# A nanobody against an AraC/XylS-type domain-containing protein

The target is a protein from Pseudomonadota annotated as containing an HTH AraC/XylS-type domain, and the sequence here may be just one domain of it. The binding site is largely helical, with leucines and alanines set among acidic, basic and other polar side chains.

Target sequence: MIRFINCFRRRADVSPEEFRRHWSDPQFAALVERIVKATGAKRSTRNLSLQLPDINERLMQERGQEEPFDAVLEYWWDNARDLMAALGSPEGEKLLAEMRRLQESFVDFPRSRAFFTEAN

Starting nanobody (VHH): EVQLVESGGGLVQAGESLRLSCAASGSLSDDNLVGWYRQPPGKQREGVAAIFGEESAIYAESVKGRFAISKANAKNTVYLQMNSLRPEDTAVYYCKVFDRGKEYWGQGTQVTVSS

Structure prediction before any mutation:
Amino acid sequence: MIRFINCFRRRADVSPEEFRRHWSDPQFAALVERIVKATGAKRSTRNLSLQLPDINERLMQERGQEEPFDAVLEYWWDNARDLMAALGSPEGEKLLAEMRRLQESFVDFPRSRAFFTEAN
Amino acid sequence: EVQLVESGGGLVQAGESLRLSCAASGSLSDDNLVGWYRQPPGKQREGVAAIFGEESAIYAESVKGRFAISKANAKNTVYLQMNSLRPEDTAVYYCKVFDRGKEYWGQGTQVTVSS
Repeated sequence: MIRFINCFRRRADVSPEEFRRHWSDPQFAALVERIVKATGAKRSTRNLSLQLPDINERLMQERGQEEPFDAVLEYWWDNARDLMAALGSPEGEKLLAEMRRLQESFVDFPRSRAFFTEAN
Repeated sequence: EVQLVESGGGLVQAGESLRLSCAASGSLSDDNLVGWYRQPPGKQREGVAAIFGEESAIYAESVKGRFAISKANAKNTVYLQMNSLRPEDTAVYYCKVFDRGKEYWGQGTQVTVSS
């Protein structure tokens, strides 16, 4: 099982409340479902980070970790090859571009991370 | 340039139905995202429903099972069917289209639900 994990940090000019409004916008959810259908993902999850300032500060100071991300989006597939082929297609390229355009107003892309994981 | 015109609002009694329409003029891609939003009196605008294609509809929890969003294939029109209306559904309703990185908003249509 392959997961695509995209960890988001909000833009500096976007408040946490404004970020949550974008995250919960029906248009964002509709685009996620379209991506699931187009790529054959088995599951998707969209999770906001809990606001735990005391715990977060302890982790940062005791472990030298940076601030937590604001949200996480995941897609799950049986294999990454099928995902890469779908995203490399004309339809896949269009969906990636549309998601980027939708996210530009509230996501700080340089401070966000995306990666694949594989279960052993 | 895309212009959106909402219609179908009005005054109704609780439990009744209304159908809102959003007609788009201008050039939209086939992959546009359409949503309905509402602004209750004295409150911030909130998302109600959105659709991508004919089968990928998303609803706010407060309207699930009562409202239905749909597209008219040949007319560049999106509908919001509102059933079992409640006084708390009273708001100005707006359609929004997101297409190729641009947002387009309609001017809004008033829905008033009396008890």

None of these binders has been made or tested, and all structures and effects on binding are predictions. Residues are numbered sequentially along each chain, with no antibody numbering scheme.

At the start, the binder's CDR1 touches target Q27, L31 and K94, and CDR2 lies along the helix from P26 to K37. CDR3 reaches target D25, Q27, R101 and L102, while the binder's framework Y37 also meets D25 and Q27. Each design below is made from the best one so far, called the working design, and compared with it.

## CDR1 and the helix bearing target Q27

Binder L33 rests against target Q27 and L31, and its backbone hydrogen-bonds to Q27. What does L33→Q do?

Predicted affinity rises sharply, and this becomes the working design. Q33 keeps the backbone bond, lies against target A30 and R34, and adds hydrogen bonds to R34 and the backbones of Q27 and L31. Other contacts shift too, with binder F98 leaving target R101 and meeting L31. The amide probably helps by satisfying polar groups that leucine can only cover.

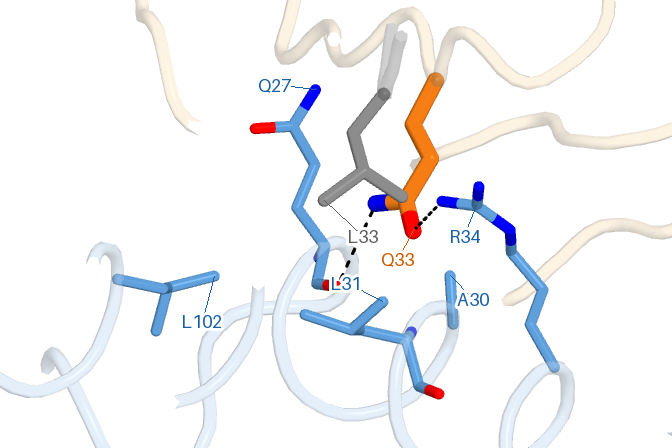
L33→Q is shown near target Q27, A30, L31 and R34, with the old side chain gray, the new one orange and target residues blue. Each close-up shows one of several predicted models, with close polar atoms joined by dashes; the text goes by what most predictions agree on, which may be fewer bonds.

Binder Q33 now bonds to target Q27, L31 and R34, whereas E55 in CDR2 has no consistent partner. How does shortening both, in Q33→N + E55→D, turn out?

The pair is predicted to be beneficial, and both mutations carry forward. N33 keeps only the bonds to Q27 and settles against that residue, while D55 forms a salt bridge with target K37. Binder D31 trades its salt bridge from target K94 to R34, and binder F52 gains contact with target L31 and L95. The shorter amide may leave room for that ring, but neither mutation can be credited alone.

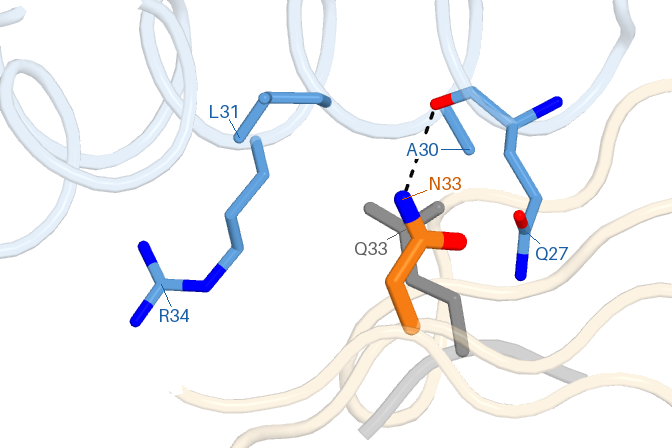
Q33→N is shown with target Q27, A30, L31 and R34.

## The loops around target R34

Binder D31 pairs with target R34 but sits near the like-charged E91, and F52 in CDR2 nestles among target A30, L31, R34 and L95. What follows from D31→G + F52→L?

This design is expected to be a much weaker binder, and it cannot be placed reliably on the target. Losing the salt bridge, loosening CDR1 with glycine or removing the aromatic ring could each be responsible.

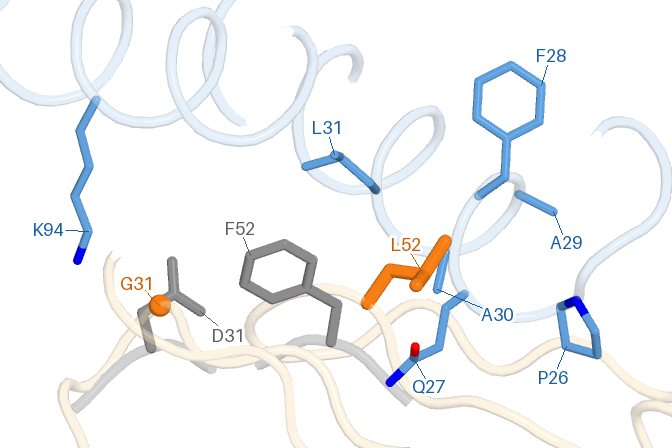
D31→G + F52→L is overlaid on the working design's pose, near target Q27, A30, L31 and K94.

Next along CDR2, G53 makes no lasting contact with the target. What is the effect of G53→W?

Predicted affinity falls steeply, and no dependable binding geometry emerges. The loop may lack room for an indole, or it may need a backbone shape that glycine adopts most easily.

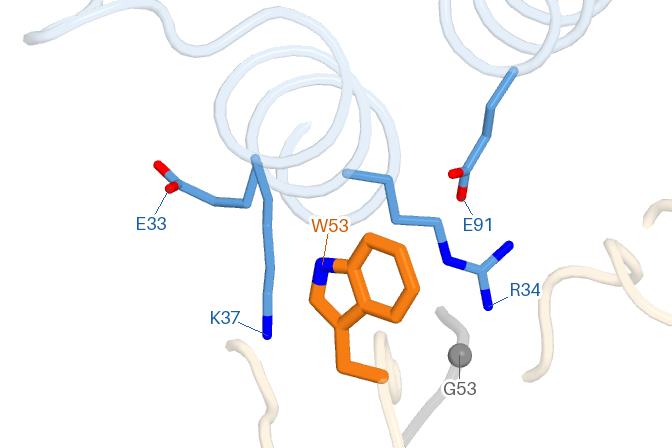
G53→W is shown with target E33, R34, K37 and E91.

S29 in CDR1 only grazes target K94, while binder F52 sits against target A30, L31, R34 and L95. How does S29→T + F52→I fare?

The combination is predicted to be highly deleterious, leaving the binder's position uncertain. Both new side chains branch close to the backbone and might strain their loops, but this design cannot separate their effects.

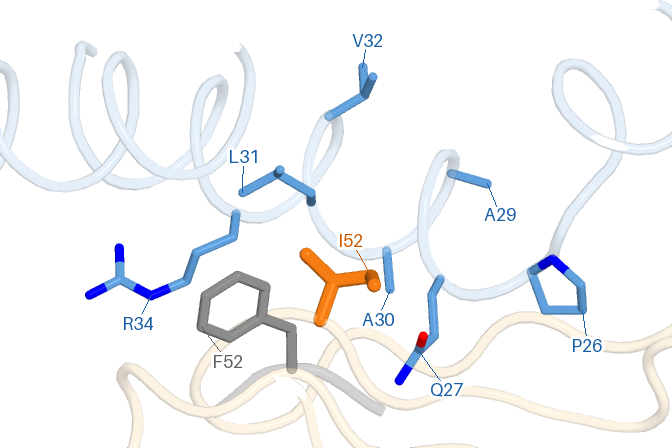
F52→I is overlaid on the working design's pose, near target A30, L31 and R34.

## The CDR loops across the two helices

Binder S29 has only its light touch on target K94, and the backbone of G101 in CDR3 hydrogen-bonds to target E98. What happens with S29→G + G101→D?

These mutations are predicted to weaken binding greatly, and there is no trustworthy complex to inspect. Repulsion between the new aspartate and target E98 is plausible, although a more flexible CDR1 could contribute.

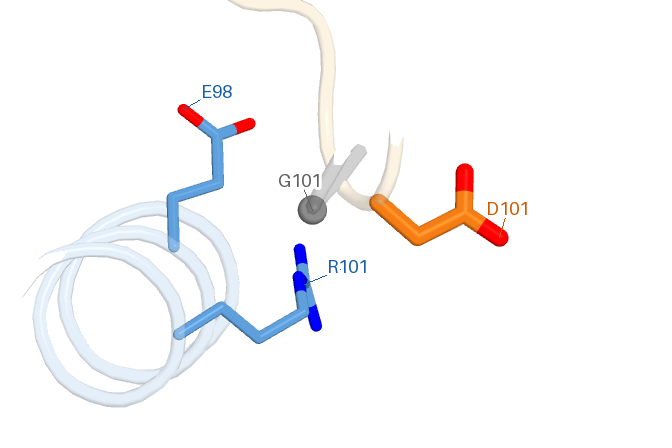
G101→D is shown with target E98 and R101.

What does F52→I do alone, replacing the binder's ring against target A30, L31, R34 and L95 while S29 stays in place?

It is predicted to be very harmful, with no settled placement on the target. This mutation is therefore enough to account for the loss seen with S29→T + F52→I. Isoleucine is also hydrophobic, so the difference probably lies in shape or reach.

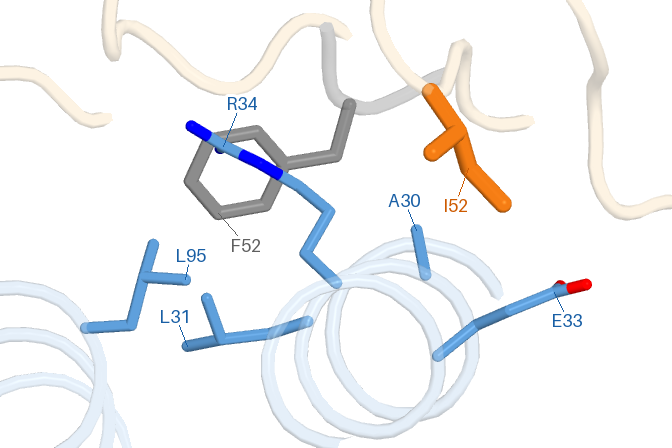
F52→I is shown with target A30, L31, R34 and L95.

G35, at the end of CDR1, just brushes target Q27. How does G35→N affect the design?

A far weaker binder is expected, and its orientation is unresolved. Although asparagine can form hydrogen bonds, a side chain here may crowd the space where binder N33 and Y37 receive Q27.

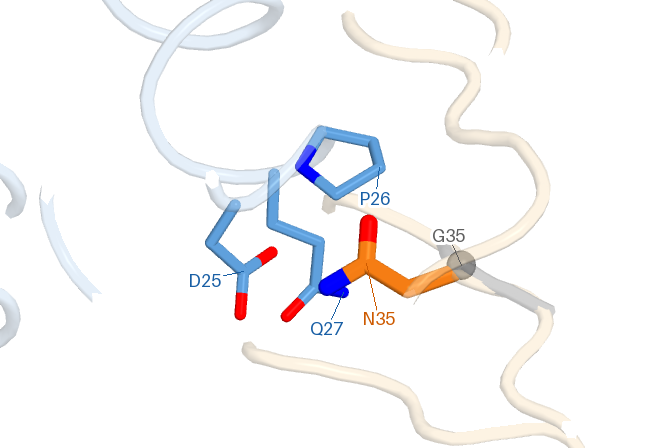
G35→N is overlaid on the working design's pose, near target D25, P26 and Q27.

Binder G101 meets target E98 through its backbone. What comes of G101→Y, which adds bulk without charge?

Predicted affinity falls a long way, and no convincing complex forms in the prediction. Both designs that replace this glycine fare badly, which suggests a need for small size or backbone freedom beyond any effect of charge.

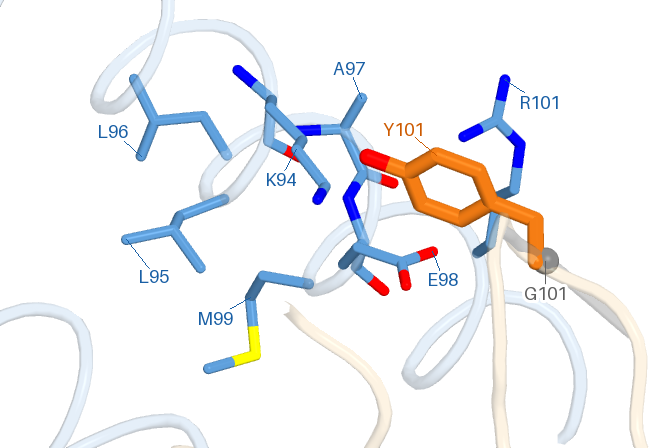
G101→Y is overlaid on the working design's pose, near target K94, L95, E98 and R101.

Binder F52 covers target A30, L31, R34 and L95, and F98 in CDR3 lies against target E98, R101 and L102. What if both rings are replaced, in F52→M + F98→L?

The change is predicted to be about neutral, so the working design keeps both phenylalanines. M52 holds A30, L31 and R34 but loses L95. L98 shifts to target Q27, where binder K96 loses a hydrogen bond and its packing. Flexible methionine may follow the ring's shape better than branched side chains do, though the contacts do not explain why these losses cost so little.

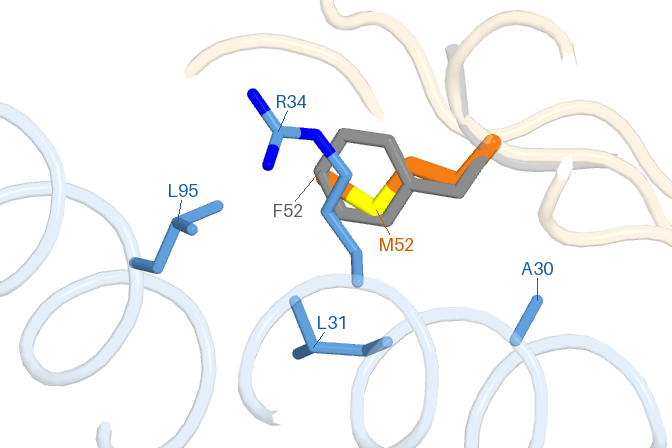
F52→M is shown with target A30, L31, R34 and L95.

## Around target E33 and E98

I58 in CDR2 rests on target P26, A29 and A30, and R100 in CDR3 bonds through its backbone to target E98. What is the result of I58→K + R100→S?

The pair is predicted to strengthen binding and joins the working design. K58 preserves the packing and extends to a salt bridge with target E33, while S100 only skims target K94. Binder N33 gains a hydrogen bond to target E98, binder D99 no longer sits close to that acid, and the backbone of binder F52 bonds to target R34. Lysine seems suited to a nonpolar patch bordered by an acid, since it offers a hydrocarbon stem and a positive tip, but R100→S may share the credit.

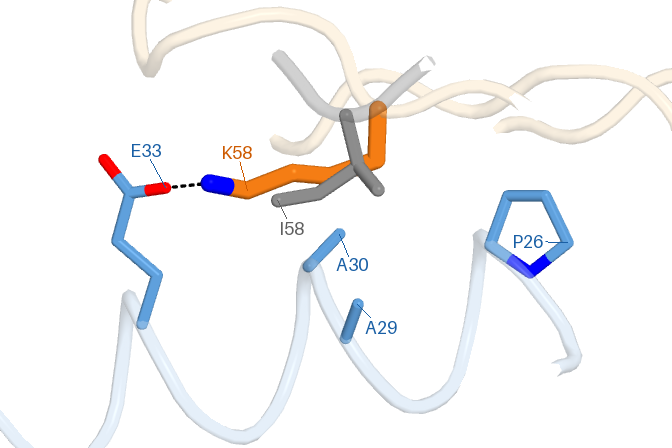
I58→K is shown with target P26, A29, A30 and E33.

Binder N33 now lies against target Q27 and bonds to it through the main chain, while its amide bonds to the Q27 backbone and target E98. How does N33→S compare?

Serine is predicted to be strongly deleterious. It still hydrogen-bonds to Q27 but loses the packing and the bonds to the Q27 backbone and E98. Target R34 also loses a hydrogen bond from binder F52 and a salt bridge from binder D55. Glutamine and asparagine both bond to the target's backbone here, whereas leucine and serine do not, so that interaction probably matters more than polarity alone.

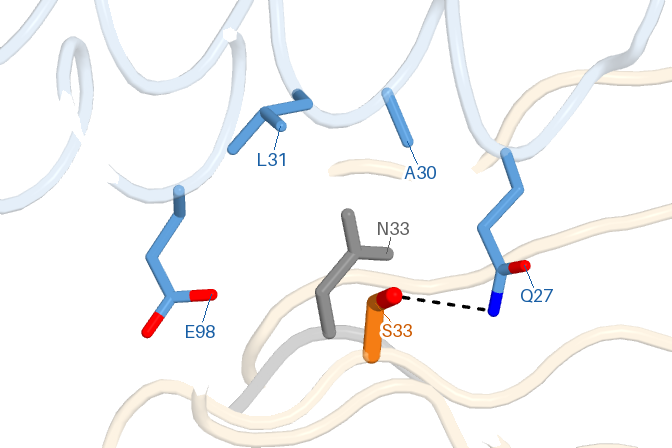
N33→S is shown with target Q27, A30, L31 and E98.

Binder G53 makes marginal contact with target R34, and binder F98 now spans target Q27, E98, R101 and L102. What does G53→N + F98→L bring?

Predicted affinity falls. N53 adds no firm contact, L98 retains only E98 and L102, and target R34 loses its polar links to binder F52 and D55. Since F98→L also appears in a neutral design, a disturbed CDR2 is a reasonable suspect, though reduced packing at 98 may count as well.

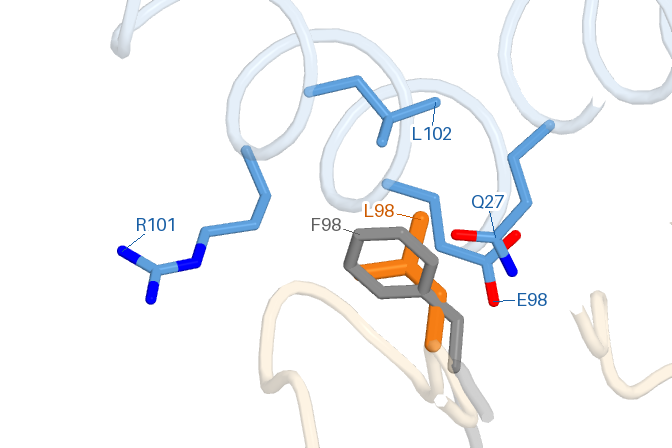
F98→L is shown with target Q27, E98, R101 and L102.

Binder F52 contacts target A30, L31, R34 and L95, with a backbone bond to R34, while S56 in the same loop scarcely reaches target E33. Where does F52→I + S56→K lead?

The result is expected to be a weaker binder. I52 keeps these contacts except L95, and K56 finds no regular partner. Target E98 loses its bond to binder N33 but gains bonds to the CDR3 backbone. Isoleucine again seems a poor fit, although the missing L95 contact is unlikely to be the whole reason, because the neutral methionine design lacks it too.

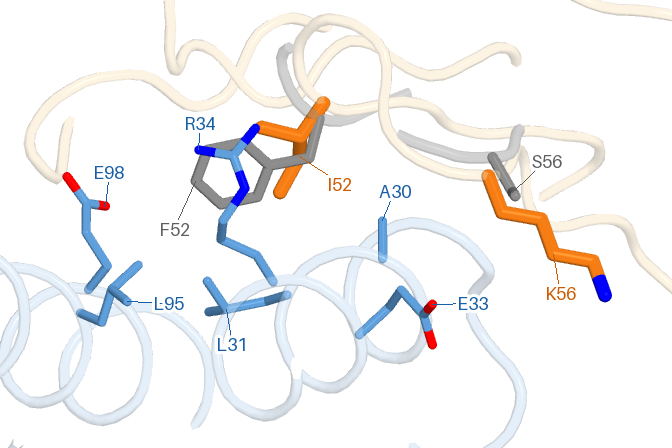
F52→I + S56→K is shown with target A30, L31, E33, R34 and L95.

Binder K58 runs across target P26, A29 and A30 to pair with E33, and K96 in CDR3 now touches target Q27 only faintly. What about K58→R + K96→M?

Together they are predicted to be very harmful, and the binding geometry becomes too uncertain to read. Arginine keeps the charge but may fit poorly with its broader tip. Alternatively, K96, which pairs with target D25 in the starting design, may matter more than its present contacts suggest.

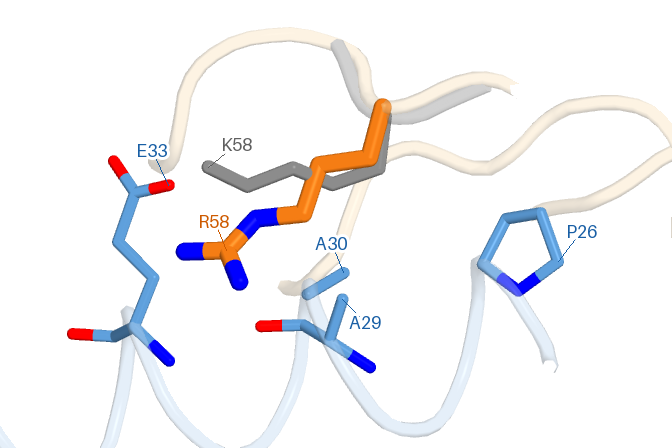
K58→R is overlaid on the working design's pose, near target P26, A29, A30 and E33.

Binder K58 combines packing with its salt bridge to target E33, while E103 in CDR3 lies at the fringe of target R101. What does removing both charges with K58→M + E103→Q do?

It is predicted to weaken binding severely. M58 covers the same target residues without the salt bridge, and Q103 has no stable contact. Bonds from binder N33 to target E98 and from binder F52 to target R34 also disappear. Packing alone therefore seems a poor substitute for lysine at 58, although E103→Q cannot be ruled out as a cause.

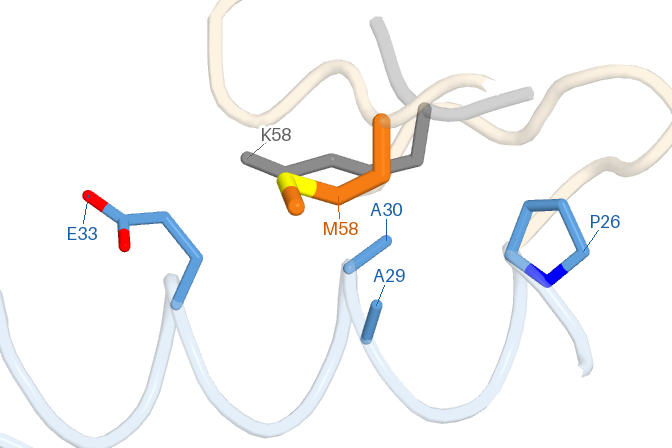
K58→M is shown with target P26, A29, A30 and E33.

## The whole interface

The best design carries L33→N + E55→D + I58→K + R100→S. It is expected to be a much stronger binder than the starting nanobody, and its interface is modelled with confidence.

Final sequence: EVQLVESGGGLVQAGESLRLSCAASGSLSDDNNVGWYRQPPGKQREGVAAIFGEDSAKYAESVKGRFAISKANAKNTVYLQMNSLRPEDTAVYYCKVFDSGKEYWGQGTQVTVSS

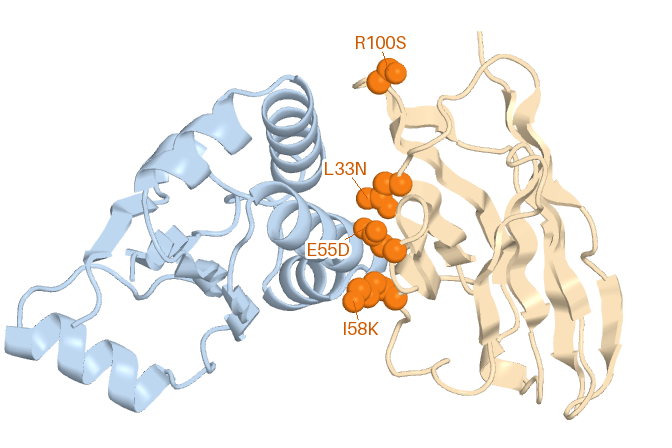
The final complex is shown with the target pale blue, the binder pale orange and side chains that differ from the start as orange spheres.

The predictions favor an amide at binder position 33 that can bond to the backbone of target Q27, and phenylalanine at 52 against target A30, L31, R34 and L95, with methionine a possible substitute. On the evidence of paired mutations, they also favor lysine at 58 to reach target E33 and aspartate at 55 to meet target R34 and K37. In support, binder Y37 holds target D25 and Q27, binder D31 pairs with target R34, and binder F98 spans the two helices.

The predictions argue against serine or leucine at binder position 33, branched aliphatic side chains at 52, and replacing the glycines at 35, 53 and 101 with the larger residues tried. Those glycines touch the target lightly, yet they appear to provide space or loop shapes on which the rest of the interface depends.